A helical minibinder against a Sulfurimonas SH3 domain-containing protein

The starting design is a 63-residue minibinder, two helices joined by a loop, set against an SH3 domain-containing protein from Sulfurimonas. Its first helix lies between the target's strands and a long target helix, while its loop and second helix mostly follow that long helix. All structures and binding outcomes here come from computation, not from experiment.

Target sequence: MRLLFTLFLLFCFAYSNEIQRIEDIAKDISKLRLESEKCKKELTNSRKLSEENRELQNRVQELEKLVKKQEILLKTKENSEKNLLIYSNRCEEESPFPELMMKDEYTKKPFSRNEIITFKASAFRLKTDSVIYDAANGKKIDLWEKGTSFTSNSMMDGWIKISGYFVKRKWKKAQKELWVKSAQTIKR

Starting design: GKSLEELEDEYEDMMLAAFVNYMRSVQEAERQGLATEEVLAELEREMERTFEEIEREFERAVA

Modelled complex:
């Protein structure tokens, strides 16, 4: 009888210890699940914030682009009004834009032989009756009178490309390549 | 009074300046990577508006 009671108590004690271990493991699992859930939420929140930051950066870039477009348009309108008010004074050396073409200096040392240089658009006039060509070193396609006014923003060594010109008070945009020898031109 | 020749010279000068302004604006838009179809169209409209103003001023001066 005593031996049986002692074995029963040992068995109950062993079962209590196993239950405690199971409860401890269950607690550990629950804690790990809670921590995992917390980590998932933080990761999701971090991704959301990263996406919002990216979208805001894109929007800032778009707004900066729009502001720059508005600045160009505003400056164009200001120059148009200034030109209409002053007519021909030509004392307007202030450019609202930075010098875009670092090569608008004709006196800059040698061109490469076939290099086309872009420069700040300007008005020119023929010093003499001049042959017009279809390309630099190309074929004669016309003869224009002394005093003909034209605009240009491109040149090669010895040649100026015509972008637009006047004939009998009519402005004409060049619809094909028109070139003239630079020695026959003067800047207006 | 100015002579007709003087008025025609001023007209030509104003038209040249307007087109040069347009060209420089296009060059600036291209430099900034903003030469979209929309921007170029707006610049062209401004040039055309300026041409119309110059035509009106010339007509008034000749009348």

On the first helix, binder L16, F19, V20 and M23 cover a patch that includes target A121, A123, T151 and W171. Binder E8, E12 and D13 form salt bridges with target R169, R188 and R90, and binder L34, V39 and L43 lean against the long helix. Each mutant is built on, and compared with, the current lead, which is initially this design. Substitutions always refer to the binder.

The first mutant, D13→L + L16→E + S25→Y + Q27→N, is expected to be a much weaker binder. It has no reliable pose, so only the old contacts offer clues. Binder L16 nestles against target A123, F166 and W171, where a carboxylate would probably be costly to bury. The salt bridges of binder D13 and the hydrogen bonds of binder S25 and Q27 are also at stake.

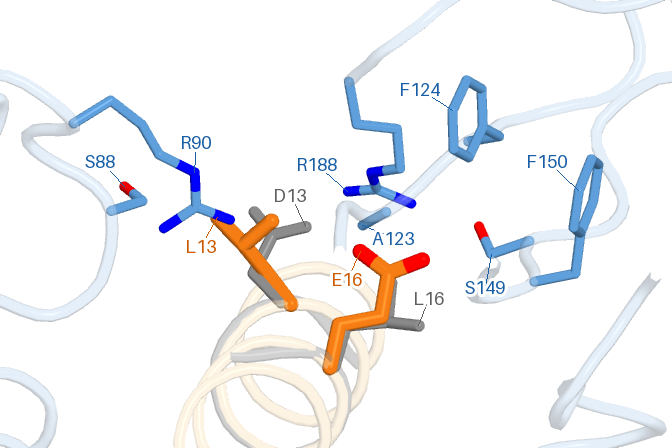
L16→E and D13→L, overlaid on the lead's pose near target R90, A123 and R188, with old side chains gray, new ones orange and target residues blue. These views use one predicted model apiece and draw its polar contacts as dashes; the text counts only contacts that most of the models share.

With F19→E + M23→I, the modelled interaction gets weaker. Binder E19 still meets target T151 and W171, but offers a charge where an aromatic ring lay. The shorter, branched I23 keeps target A121 and N153 while losing S152 and S163, and binder L16 loses target W171. Either substitution could loosen this patch.

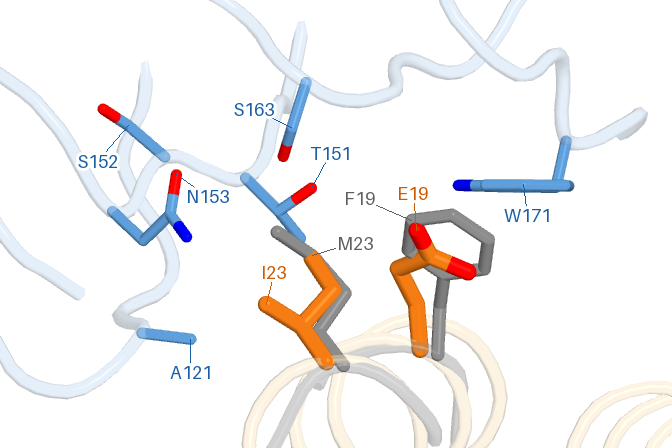
M23→I and F19→E beside target A121, T151, N153 and W171.

D13→W + V20→Y ranks far worse, and the complex cannot be modelled with confidence. Binder V20 fits against target S122, A123 and T151, where tyrosine may be too large. Tryptophan, meanwhile, cannot replace the salt bridges of binder D13.

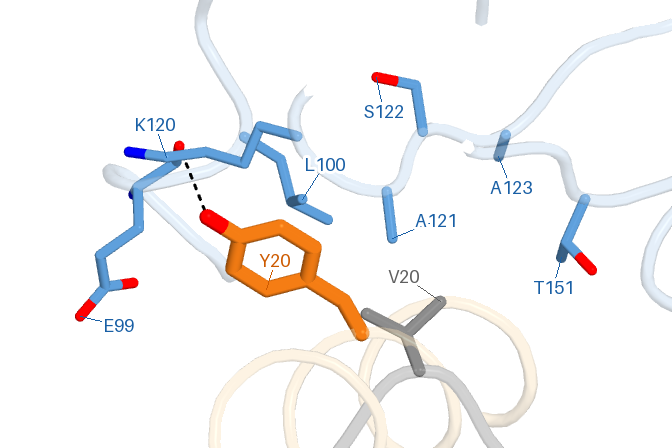
V20→Y among target A121, S122, A123 and T151.

L16→F + R24→I + Q27→N + E46→Q brings a large predicted loss and no dependable pose. Phenylalanine keeps binder position 16 hydrophobic but may crowd its site. Binder R24 and Q27 both hydrogen-bond to the target backbone at A121, and their shorter replacements probably cannot do the same.

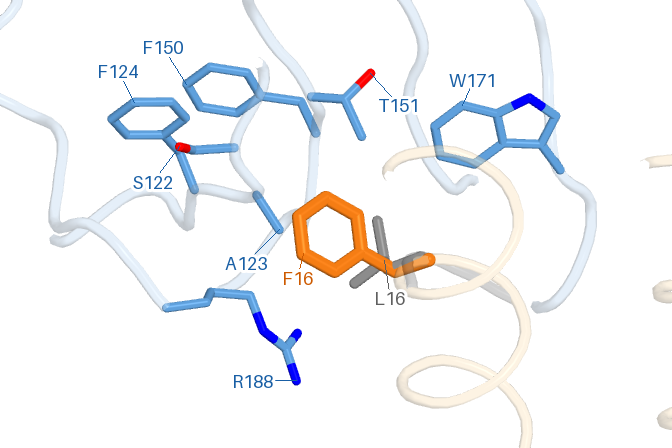
L16→F, overlaid on the lead's pose near target A123, F150 and W171.

F19→M + L34→E is predicted to diminish binding. Binder M19 retains target T151 and W171, but E34 gives up the leucine's contacts with target K65, K68, K69 and I72. The pose shifts, and binder N21 loses hydrogen bonds to target T76 and N79. Nearby lysines do not guarantee a salt bridge, and leucine may be better suited to their hydrocarbon stems.

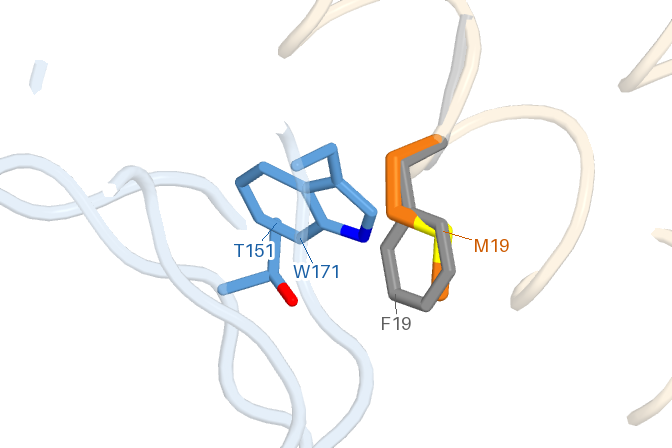
F19→M near target T151 and W171, with the old binder overlaid on the new pose.

F19→M + F51→M ranks about level with the current lead, which stays in place. Both methionines keep contact with target W171, so flexible hydrophobic side chains seem able to stand in for the rings. This also points to L34→E as the likelier cause of the previous loss.

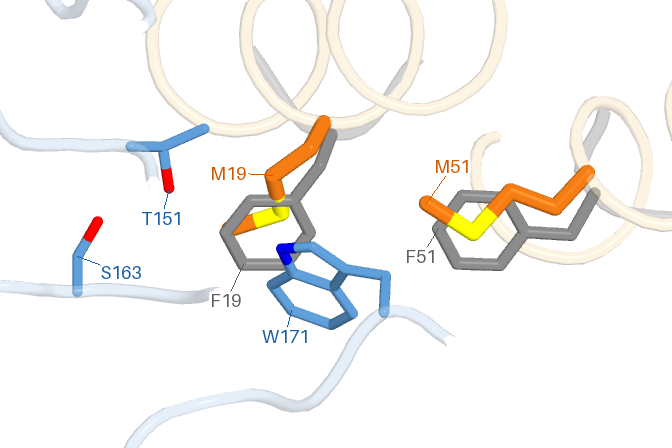
F19→M and F51→M beside target T151, S163 and W171.

For V20→D + A29→I + T36→Y + E46→N, the modelled interaction gets far weaker, with no trustworthy pose. Aspartate puts a charge where binder V20 meets target A123, which plausibly carries a desolvation penalty. Binder A29 and T36 only graze target I72 and K69, but larger residues there might also interfere.

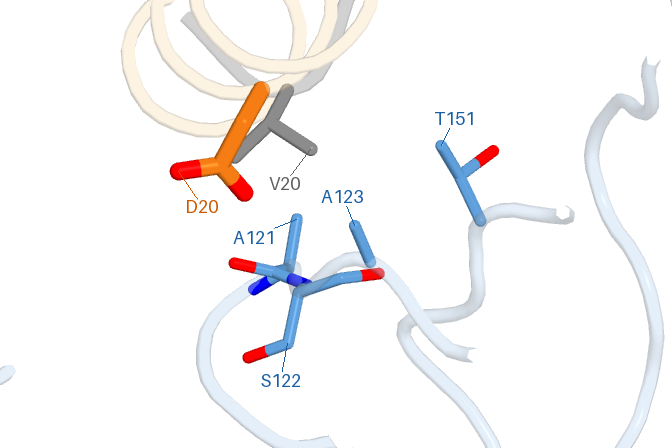
V20→D, overlaid on the lead's pose near target S122, A123 and T151.

R24→E + L43→W is expected to be a far weaker binder, and its placement is uncertain. Binder R24 sits near the like charge of target K120, so reversal looks attractive on paper. Yet the arginine also rests against target K120 and A121 and bonds to the backbone. Losing that could hurt, as could forcing tryptophan against target L73 and T76.

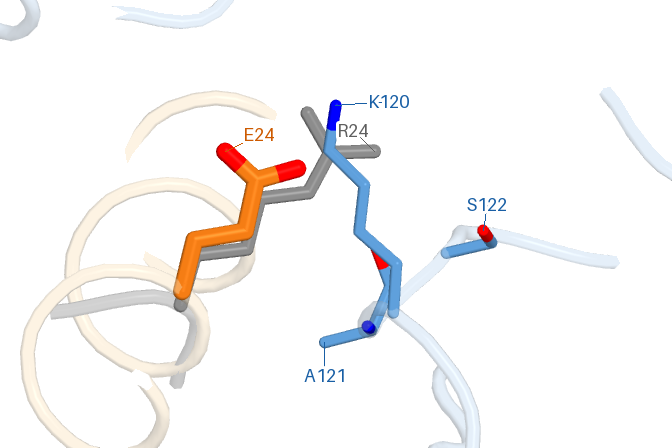
R24→E, overlaid on the lead's pose near target K120, A121 and S122.

D13→A + E57→A leaves predicted binding essentially unchanged and is not kept. Binder A13 trades salt bridges with target R90 and R188 for contact with Y87, while position 57 loses a faint touch on target L84. Those bridges appear dispensable, so their removal alone is unlikely to explain the earlier losses involving D13.

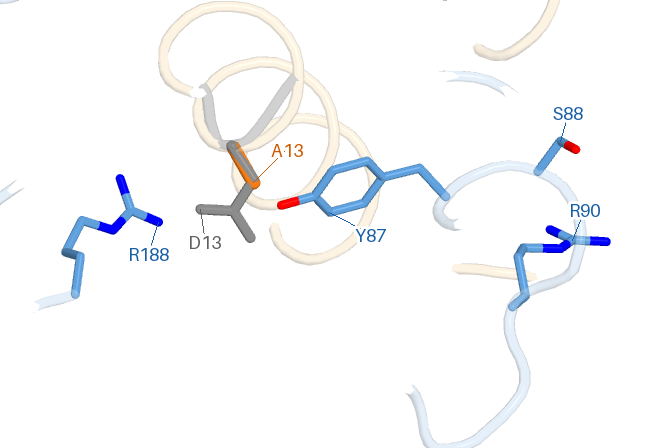
D13→A near target Y87, R90 and R188.

F19→Y + E53→M is predicted to boost binding and becomes the current lead. The partners stay the same: target T151 and W171 for binder Y19, and target L84 for binder M53. Tyrosine preserves the ring, and methionine plausibly suits a leucine neighbor better than glutamate does, but the contacts do not reveal which matters.

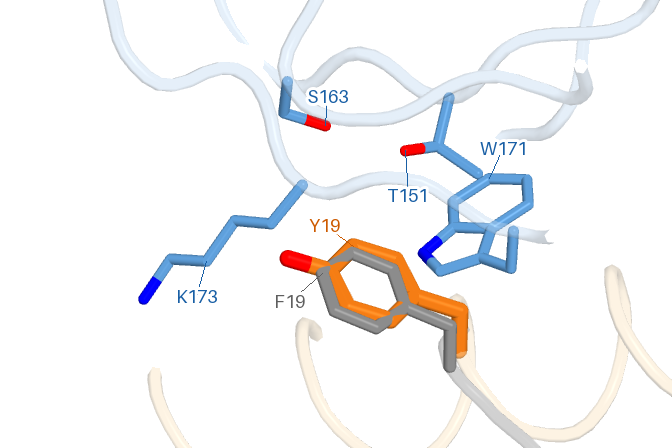
F19→Y beside target T151, S163, W171 and K173.

E12→R + E42→L + E46→M + F51→L ranks much worse. Binder E12 hydrogen-bonds to target S149 and pairs with R188, whereas R12 loses both interactions and probably repels that arginine. The pose shifts, binder positions 42 and 46 leave target L73 and K77 for L63, and binder N21 loses bonds to target T76 and S80.

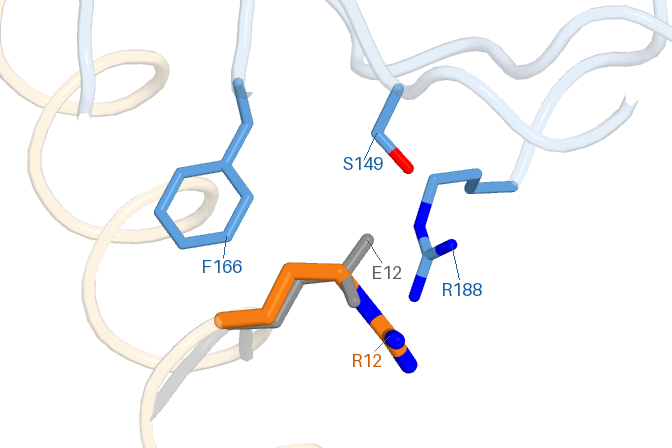
E12→R near target S149, F166 and R188, with the old binder overlaid on the new pose.

A large predicted loss follows E10→D + Q27→E + E57→A + F58→Y. Binder E27 bonds to target N153 in place of the F119 and A121 backbone, probably because a carboxylate lacks glutamine's hydrogen-bond donor. Binder D10 no longer reaches target Y87, and although Y58 meets target R169, binder E8 loses its salt bridge there.

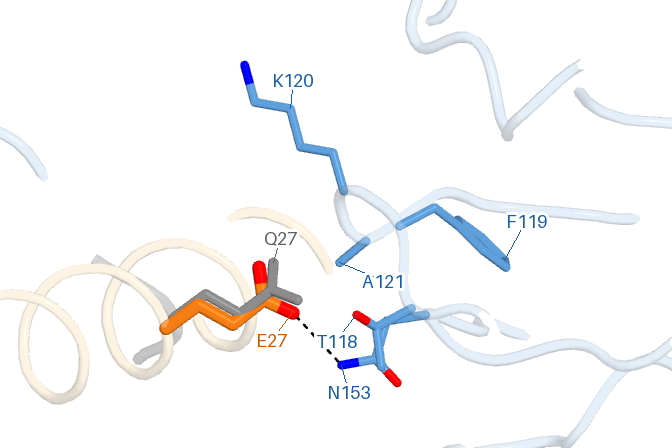
Q27→E near target F119, A121 and N153.

D13→E + Y19→F + Q32→E + E57→R is expected to be a weaker binder. New salt bridges join binder E32 and E28 to target K68 and K75, and binder R57 bonds to the backbone of target L84. However, binder L16 loses target A123 and W171, suggesting that peripheral polar contacts cannot make up for looser central packing. Binder F19 keeps the tyrosine's partners, so the hydroxyl's role remains unresolved.

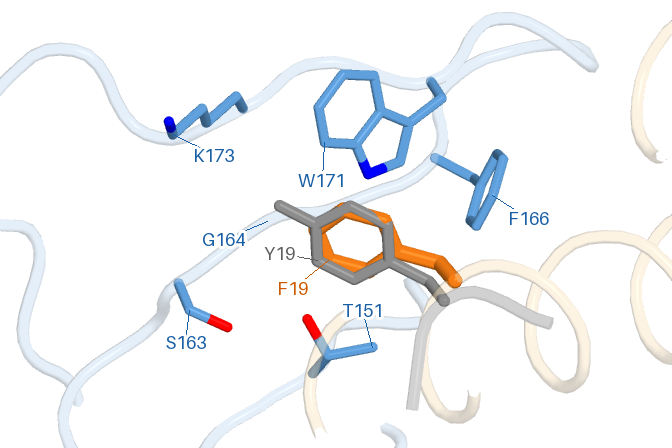
Y19→F beside target T151, F166 and W171.

The modelled interaction gets weaker with A17→K + Q27→N + E28→A + R60→Y. Binder K17 gains a hydrogen bond to target Y87, but N27, a methylene shorter than glutamine, has no stable partner. Binder E8 also parts from target R169. Every mutant replacing Q27 has ranked worse, though always with other substitutions present.

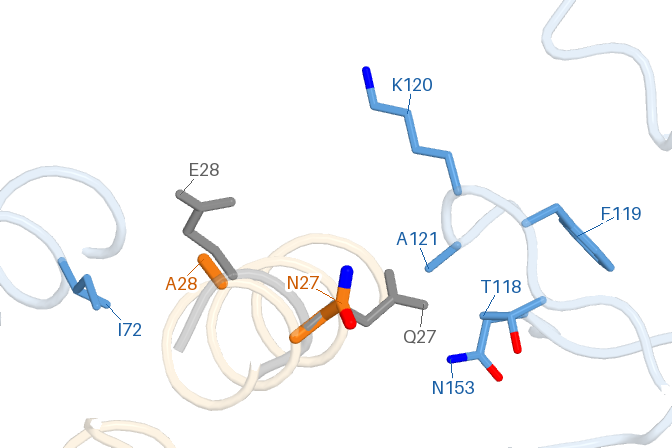
Q27→N and E28→A near target I72, F119 and A121.

E8→D + Y11→L + F51→M + I54→T yields a predicted gain and becomes the current lead. Binder D8 preserves the salt bridge to target R169, and L11 settles against target F166 and R169, which the tyrosine only brushes in the previous lead. Binder M51 keeps target W171, and T54 stays marginal. Binder M15 gains target W171, F58 gains R169, and L16 exchanges F166 for F150. Closer packing here may explain the gain, though no substitution is isolated.

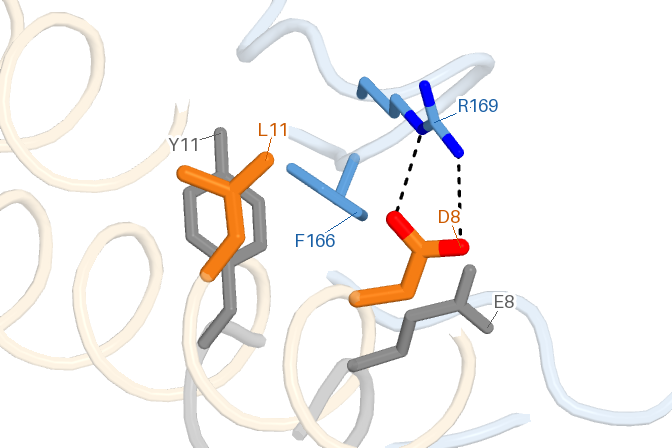
Y11→L and E8→D beside target F166 and R169.

E12→R + A17→S + L34→M + E57→L is predicted to diminish binding sharply. The binder moves substantially: its R12 pairs with target D28, its S17 leaves target N83, and its M34 abandons the long helix for target A121, S163 and W171. Both mutants carrying R12 shift, consistent with repulsion from target R188.

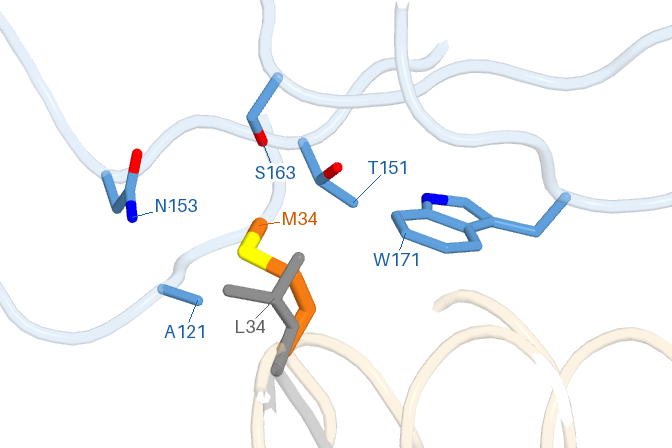
L34→M near target A121, S163 and W171, with the old binder overlaid on the new pose.

The best design overall carries E8→D + Y11→L + F19→Y + F51→M + E53→M + I54→T. It ranks far better than the start, and its interface is confidently modelled.

Final design: GKSLEELDDELEDMMLAAYVNYMRSVQEAERQGLATEEVLAELEREMERTMEMTEREFERAVA

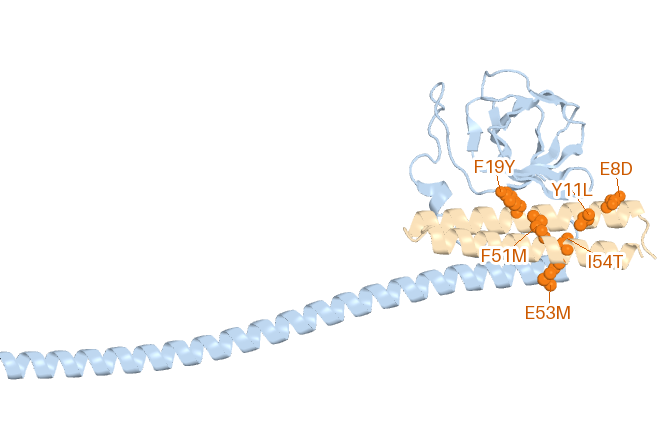
The final complex, with the target pale blue, the binder pale orange and side chains that differ from the start as orange spheres.

For this target, the predictions favor a closely fitted hydrophobic center on the binder's first helix: leucine at 16 and valine at 20 against target A123, and methionine at 23 reaching target S152 and S163. Around target F166 and W171, they favor leucine at binder position 11, methionine at 15, tyrosine at 19 and methionine at 51, with some latitude among hydrophobic residues at 19 and 51. Binder L34 and L43 cover the long target helix.

The favored polar contacts are acids at binder positions 8 and 12 facing target R169 and R188, binder R24 and Q27 bonding to the target backbone, and binder N21 and S25 bonding to the long helix. The salt bridges of binder D13 look optional. The predictions disfavor charge or extra bulk at binder positions 16 and 20, arginine at 12, glutamate at 34 and replacement of Q27. Because every mutant combines substitutions, these position-by-position preferences remain inferences.